Designing an antibody Fv against a DUF3426 protein

This site asks a binder to handle several kinds of chemistry in a small space. A beta strand exposes backbone groups that need hydrogen-bond partners once water is displaced, while its side chains run from leucine and glycine to arginine. Beside it, another strand leads into a loop that also mixes nonpolar and charged residues. The target is a DUF3426 domain-containing protein from Xanthomonadaceae, and the binder is an antibody Fv with a heavy chain (HC) and a light chain (LC).

Target sequence: MLQLMLADRARLAKDPDWRPRLETVCGVLRCTLPPWHEPAAFRVTSREVQPHPTAPGALLVTTSFRNDARWPQAWPLMEVALLDLDGQALGLRRFEPAAYLGSPPVSPLIAPGQSVIATLEILDPGKRAVAFTFDFH

Starting design: VH: QVQLQQPGTELVKPGASVKLSCKASGYTFTSYNMHWVKQRPGQGLEWIGHIIPGKGVANYNEKFKRMATLTVDKSSSTAYMQLSSLTSEDSAVYYCAREREYSFGVPAYWGQGTSVTVSS VL: EIQMTQTTSSLSASLGDRVTISCRASQDIDSKLNWYQQKPDGTVKLLIYYASKLQSGVPSRFSGSGSGTDYSLTISNLEQEDIATYFCQQILGSPLTFGGGTKLEIK

The two are predicted to dock like this:
Amino acid sequence: MLQLMLADRARLAKDPDWRPRLETVCGVLRCTLPPWHEPAAFRVTSREVQPHPTAPGALLVTTSFRNDARWPQAWPLMEVALLDLDGQALGLRRFEPAAYLGSPPVSPLIAPGQSVIATLEILDPGKRAVAFTFDFH
Amino acid sequence: QVQLQQPGTELVKPGASVKLSCKASGYTFTSYNMHWVKQRPGQGLEWIGHIIPGKGVANYNEKFKRMATLTVDKSSSTAYMQLSSLTSEDSAVYYCAREREYSFGVPAYWGQGTSVTVSS
Amino acid sequence: EIQMTQTTSSLSASLGDRVTISCRASQDIDSKLNWYQQKPDGTVKLLIYYASKLQSGVPSRFSGSGSGTDYSLTISNLEQEDIATYFCQQILGSPLTFGGGTKLEIK
Repeated sequence: MLQLMLADRARLAKDPDWRPRLETVCGVLRCTLPPWHEPAAFRVTSREVQPHPTAPGALLVTTSFRNDARWPQAWPLMEVALLDLDGQALGLRRFEPAAYLGSPPVSPLIAPGQSVIATLEILDPGKRAVAFTFDFH
Repeated sequence: QVQLQQPGTELVKPGASVKLSCKASGYTFTSYNMHWVKQRPGQGLEWIGHIIPGKGVANYNEKFKRMATLTVDKSSSTAYMQLSSLTSEDSAVYYCAREREYSFGVPAYWGQGTSVTVSS
Repeated sequence: EIQMTQTTSSLSASLGDRVTISCRASQDIDSKLNWYQQKPDGTVKLLIYYASKLQSGVPSRFSGSGSGTDYSLTISNLEQEDIATYFCQQILGSPLTFGGGTKLEIK
């Protein structure tokens, strides 16, 4: 029983009913579990795109988001997409945590309810881009 | 380091189709847009369009919209361009190019190009 | 569609020279302009983006300037490896468009 549960722990750790049990067992046995992975639980709480105050031709993109999952999660890729007047995607970029934090994260995980301020300097794409959208992966 | 690998040559008969590949490595494929550019001998560069691999959505130059189709295979990190109903005017070198990191619309890293020859 | 014009199609210069290549847009493009180098073997590199910003790994002897409709690429202290064709490209509007190119030769 215990050997089978440990052999399958990565799969079982994705189940919210099993994960607390596995965390207890791995606490005793000193085994590891993969981080909780629920990118949809990252909620954008604010977003602002403005001309960069000191870098000509650049935009300062500031986003706040929060981990609304039950468990700590790894730092996500932050997706920024540009839309035109017709709502068509003009482009997309996914940024690593070091890029939107300005340095590598000081902890490996974002705690439940923890808010994060993300900041990016992006060259102004011009008048075709009328909106930025944000997502996480 | 960013690398885009394209086949060197393709021979195609008039009226046929060809599917050109651009295999990406050295970066996260779904994080950047991919452009396609045509260059006929003795002529300049023409932008065909780009694809957003993270969304699977493509944007085209109207001139190429009826003959070019951009797709991706995320599992192999490969971008594709299918060219249909080829004529001799479609004989050209076709480049793929990945966008620069902190800007949009800047094709920065180019493949070596695929030379397509349309002849009977 | 925004048209890009490089009126000089071919240019000869000596090693060590300062060379300037011009590009004109059919409308104001707000410095949304790139410069590319295409070597004789077909290899393409981005040199300058947004009119004046130097791409990483590009020698500092390359510089870009201009605004509005008129832009230029300057190569100081010309070297043998700079034998290439140089293209400008606007990125303000769709479709993206390139200039016709300026072929640089060393005499």

Residues are numbered sequentially along each chain, without an antibody numbering scheme. Every structure and outcome here reflects a computed view of the interface, and none comes from the lab. Each round makes one edit to the baseline, the best design so far.

Round 1 makes HC I52M in CDR-H2, and predicted affinity falls sharply. The isoleucine rests against target A89, G91 and L92, whereas the methionine variant has no reliable modelled pose. A longer, more flexible side chain may fit this shallow surface poorly, though that is only an inference. The starting design remains the baseline.

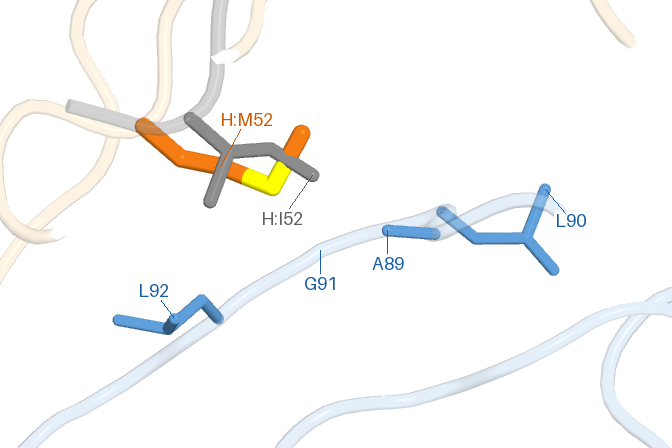
HC I52M beside target A89, L90, G91 and L92, with the old side chain in gray, the new one in orange and target residues in blue. Dashes in these pictures mark polar contacts in a single prediction; the text counts only contacts that most of the models share.

Round 2 tries HC F104M in CDR-H3, which brings a large fall in predicted affinity. The phenylalanine lies against target L82, G91, L92, R93 and I122, spanning several strands. With methionine, the Fv cannot be placed with confidence. Both residues are nonpolar, so the broad, rigid shape of the ring probably matters. The edit is dropped.

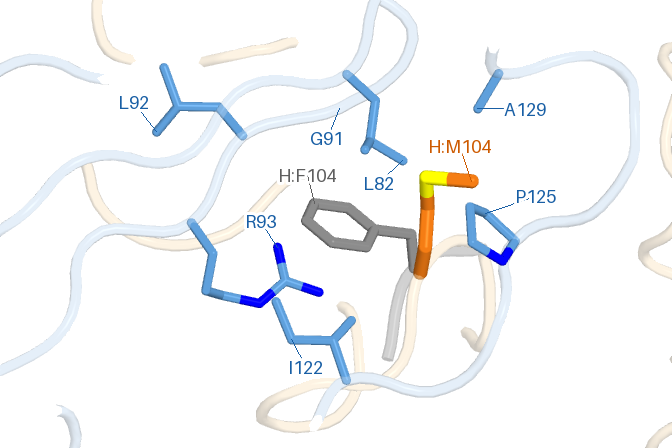
HC F104M, laid onto the earlier design's pose, with target L82, G91, L92, R93, I122, P125 and A129.

In round 3, the edit is HC R100Y, also in CDR-H3, and predicted affinity falls far below the baseline. The arginine hydrogen-bonds to target R93 through its backbone, and the tyrosine variant yields no dependable complex. Tyrosine has the same backbone atoms, so this contact does not explain the loss. Arginine stays.

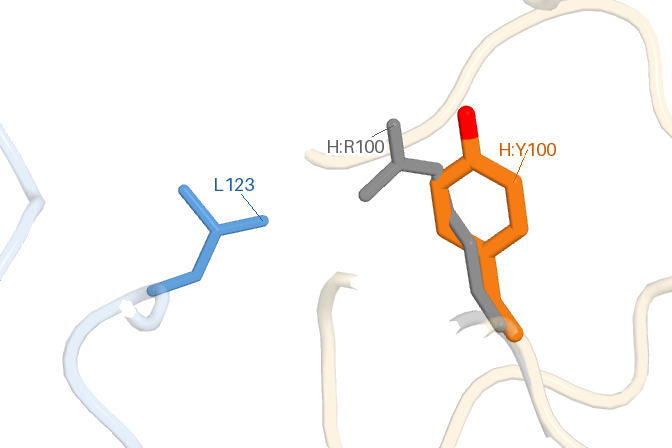
HC R100Y, shown with target L123.

Round 4 puts lysine at the same position, HC R100K. Predicted affinity falls steeply. The baseline's backbone bond to target R93 again gives way to an uncertain pose, even though the positive charge is preserved. Taken with the tyrosine result, this suggests that arginine's guanidinium group may help shape CDR-H3, a role the interface contacts cannot confirm. The baseline is unchanged.

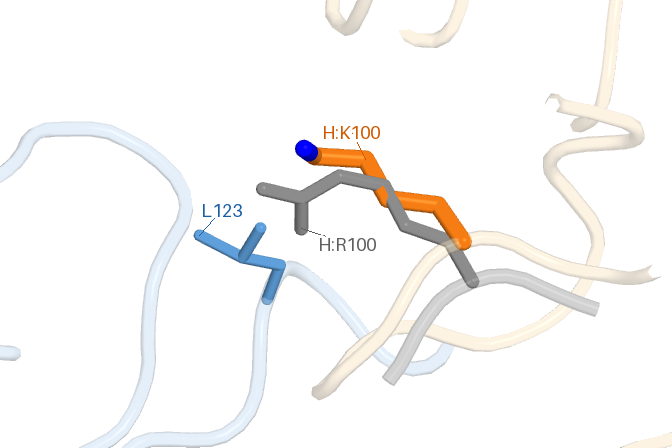
HC R100K, shown with target L123.

Round 5 makes LC G93D in CDR-L3, and predicted affinity rises. The glycine only grazes R128, in the target's loop, while the aspartate forms a salt bridge with it. The likely reason for the gain is that a position with no side chain now offers a carboxylate within reach of a positive charge. LC D93 joins the baseline.

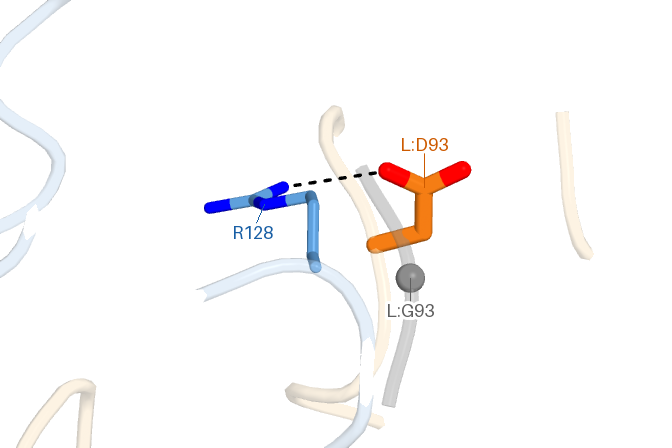
LC G93D, shown with target R128.

Next door, round 6 tries LC S94N, and predicted affinity holds about level. Serine and asparagine both make only glancing contact with target R128, which fits a position that contributes little. Elsewhere, HC N33 recovers a hydrogen bond to the backbone of target L92, present at the start but missing from the current baseline. That brings no clear benefit, and the edit is not kept.

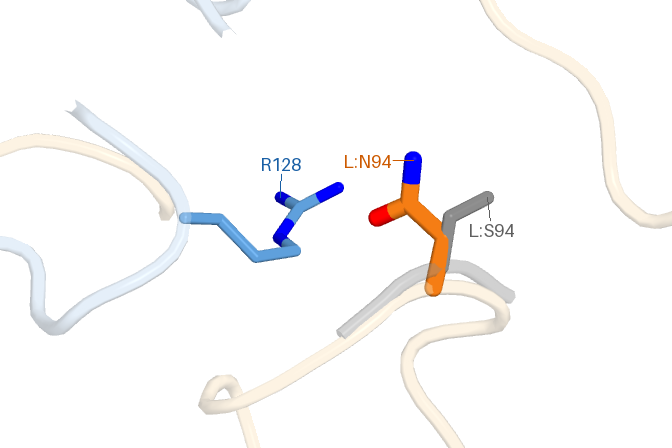
LC S94N, shown with target R128.

With HC I52V in round 7, predicted affinity falls a long way. Valine still sits against target G91 and L92 but loses isoleucine's contact with A89. It keeps the branched shape and is just one carbon smaller. Since the longer, unbranched methionine also fares badly, this CDR-H2 position seems to need both the reach and the shape of isoleucine, which is retained.

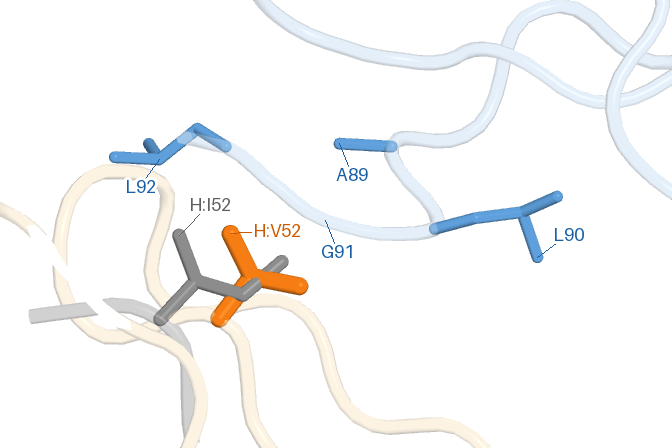
HC I52V beside target A89, L90, G91 and L92.

Round 8 introduces HC S31R in CDR-H1, and the fall in predicted affinity is large. The serine nestles against target R94, and their backbones share a hydrogen bond. No trustworthy pose emerges for the variant. A bulky positive side chain beside a target arginine could cause crowding, repulsion or both. The edit is discarded.

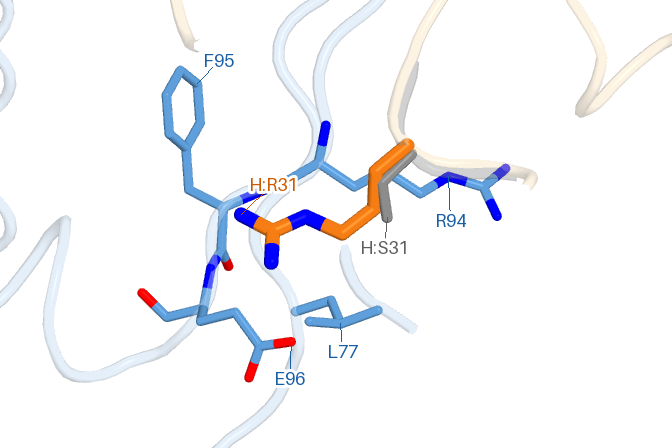
HC S31R, laid onto the earlier design's pose, with target L77, R94, F95 and E96.

Round 9 makes HC N59I in CDR-H2, and predicted affinity falls. The asparagine hydrogen-bonds to the backbone of target A89. Isoleucine's side chain cannot do that and leans on target L90 instead, while LC D93 gains some packing against target R128. The added contact apparently fails to repay the lost hydrogen bond, so the baseline keeps asparagine.

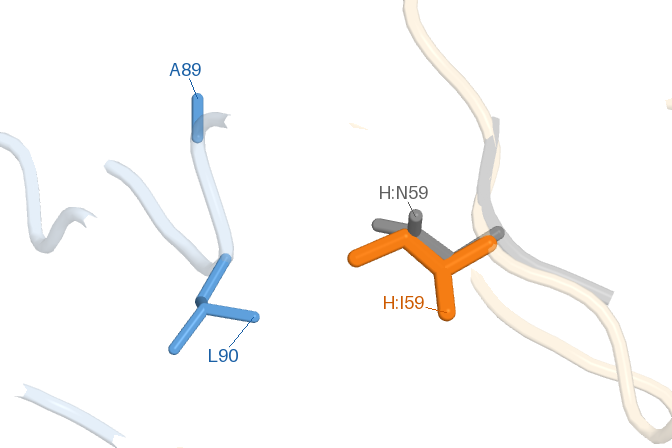
HC N59I beside target A89 and L90.

In round 10, the edit is HC F104L, and predicted affinity falls heavily. Where phenylalanine covers the target patch around L82, G91 and I122, leucine leaves the Fv without a convincing placement. Neither a flexible nor a branched aliphatic side chain replaces the ring, which strengthens the inference that its size and flat face matter. Phenylalanine stays.

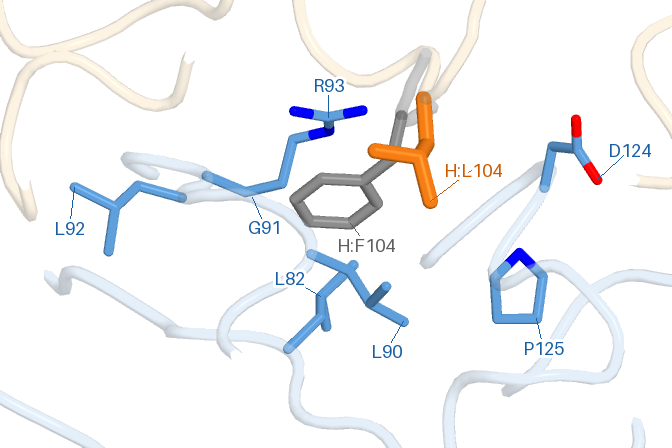
HC F104L with target L82, L90, G91, L92, R93, D124 and P125.

Round 11 tries HC N33L in CDR-H1. Predicted affinity falls sharply. In this baseline the asparagine only brushes the target strand from L90 to R93, yet the leucine variant has no reliable pose. Such light contacts explain little, but the starting design shows that this position can hydrogen-bond to the backbone of target L92. Leucine may crowd that polar group without offering it a partner. The edit is dropped.

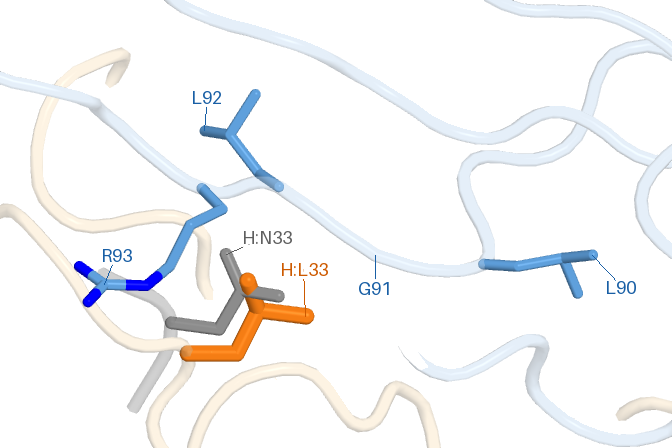
HC N33L beside target L90, G91, L92 and R93.

Round 12 brings HC G54V in CDR-H2, with a steep fall in predicted affinity. The glycine backbone hydrogen-bonds to target R94, and with valine the arrangement of the complex becomes uncertain. Glycine permits tight turns and close approaches that a beta-branched residue resists, so valine may distort the loop or simply lack room. The baseline retains glycine.

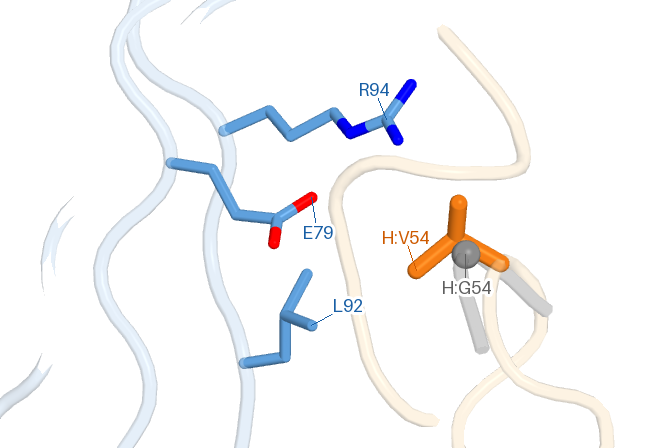
HC G54V with target E79, L92 and R94.

Round 13 makes LC D93W, and predicted affinity falls by a wide margin. The edit removes the carboxylate that pairs with target R128, and the variant cannot be positioned with confidence. Glycine also lacks that charge yet supports a defined pose in the starting design, so tryptophan's bulk probably adds a penalty of its own. Aspartate stays.

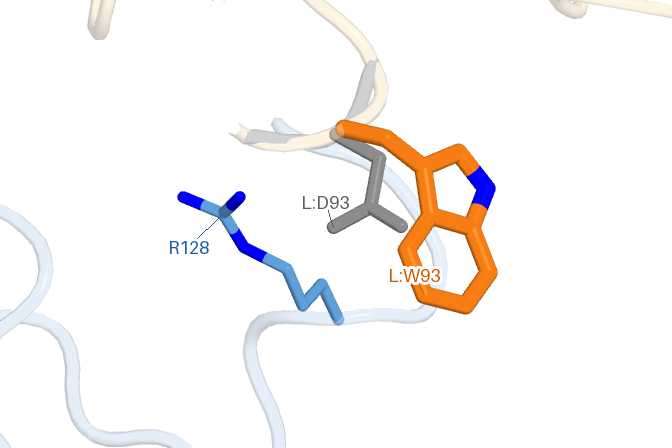
LC D93W, laid onto the earlier design's pose, with target R128.

Round 14 tries LC K32Y in CDR-L1. Predicted affinity rises. The lysine rests on target P125, whereas tyrosine lies against both D124 and P125 and hydrogen-bonds to the D124 backbone. Aromatic rings pack well on proline, and a hydroxyl can satisfy exposed backbone, which plausibly makes tyrosine a good match for this loop.

Other contacts shift too. HC N33 regains its bond to the target L92 backbone, HC Y102 meets target I122, and LC K53 bonds to the backbone of target P56. Meanwhile, HC F104 loses touch with target I122, as does LC Y49 with target L123. Part of the gain may therefore come from the whole interface settling differently. LC Y32 is carried forward alongside LC D93.

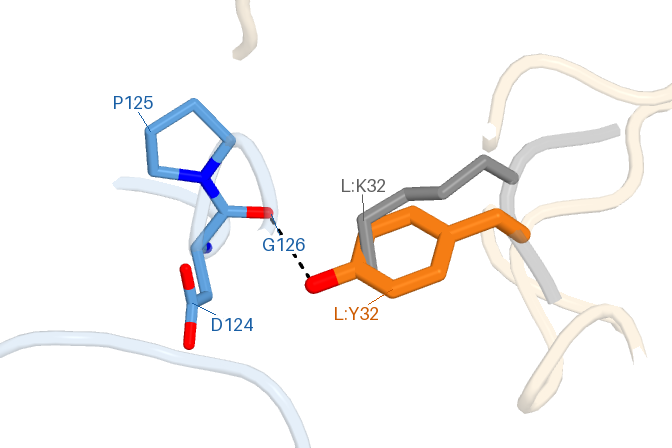
LC K32Y beside target D124, P125 and G126.

In round 15, HC S103A in CDR-H3 leaves predicted affinity essentially unchanged. Like serine, alanine touches target L123 and hydrogen-bonds through its backbone to target R93, so the hydroxyl appears dispensable. A backbone bond from HC E101 to target R93 disappears at no evident cost. With nothing gained, the baseline keeps serine.

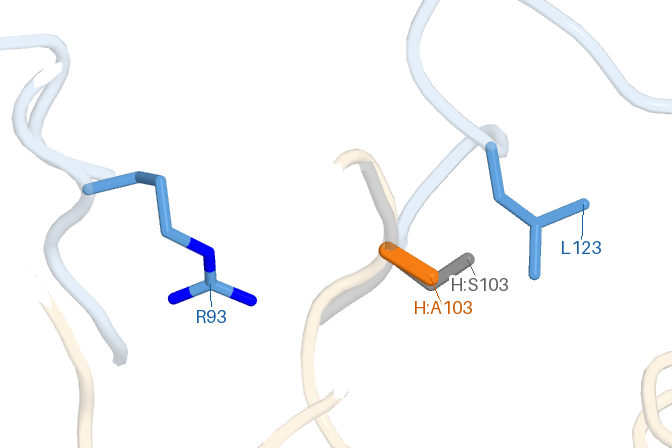
HC S103A with target R93 and L123.

Round 16 makes HC N33D, and predicted affinity rises. Aspartate preserves asparagine's hydrogen bond to the target L92 backbone, adds packing against G91 and forms a salt bridge with R93. Asparagine, leucine and aspartate are similarly branched, so their different outcomes point to chemistry: this spot appears to need a polar group and to prefer a negative one beside the target's arginine. The edit is kept.

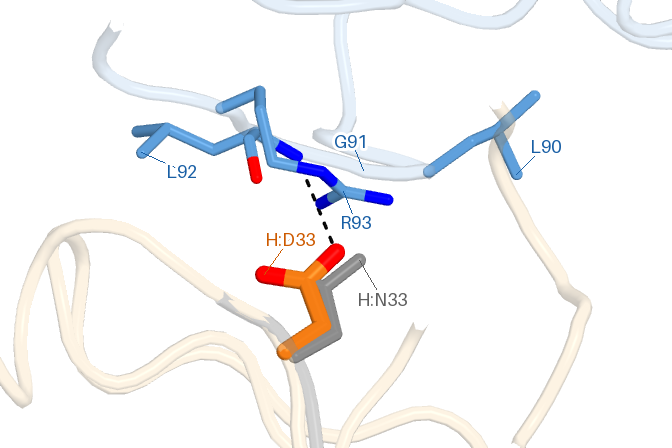
HC N33D beside target L90, G91, L92 and R93.

The best design overall combines LC G93D, LC K32Y and HC N33D. Its predicted affinity is far above that of the start, and its interface is modelled with confidence.

Final design: VH: QVQLQQPGTELVKPGASVKLSCKASGYTFTSYDMHWVKQRPGQGLEWIGHIIPGKGVANYNEKFKRMATLTVDKSSSTAYMQLSSLTSEDSAVYYCAREREYSFGVPAYWGQGTSVTVSS VL: EIQMTQTTSSLSASLGDRVTISCRASQDIDSYLNWYQQKPDGTVKLLIYYASKLQSGVPSRFSGSGSGTDYSLTISNLEQEDIATYFCQQILDSPLTFGGGTKLEIK

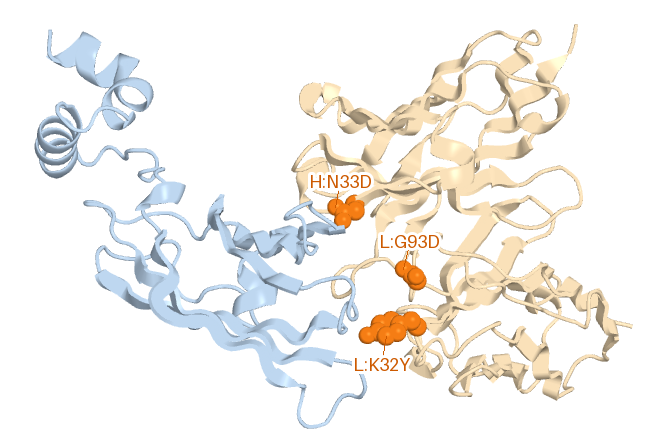
The whole final complex, with the target in pale blue, the binder in pale orange and the side chains that differ from the start as orange spheres.

The predictions favor a binder whose heavy chain follows the target from A89 to R94 and satisfies its exposed backbone. HC N59, H50, D33 and S31 bond to the backbones of target A89, L90, L92 and R94, respectively. Closely fitted nonpolar side chains cover the same stretch, with isoleucine preferred at HC 52 and phenylalanine at HC 104. Alongside, HC Y102 pairs backbone to backbone with target L123, and a tyrosine at LC 32 supplies packing and hydrogen bonds along target D124 to G126. Acidic side chains are favored where they reach an arginine: HC D33 and E99 at target R93, and LC D93 at target R128.

The predictions tolerate alanine at HC 103 and asparagine at LC 94 without rewarding either. They argue against swapping the polar side chains at HC 33 and 59 for nonpolar ones, against bulky replacements at HC 31, HC 54 and LC 93, and against replacing HC R100, whose role remains unexplained. Even conservative edits are costly at HC 52, 100 and 104. The favored design leaves those residues intact and matches nearby charges and backbone groups with side chains of suitable size.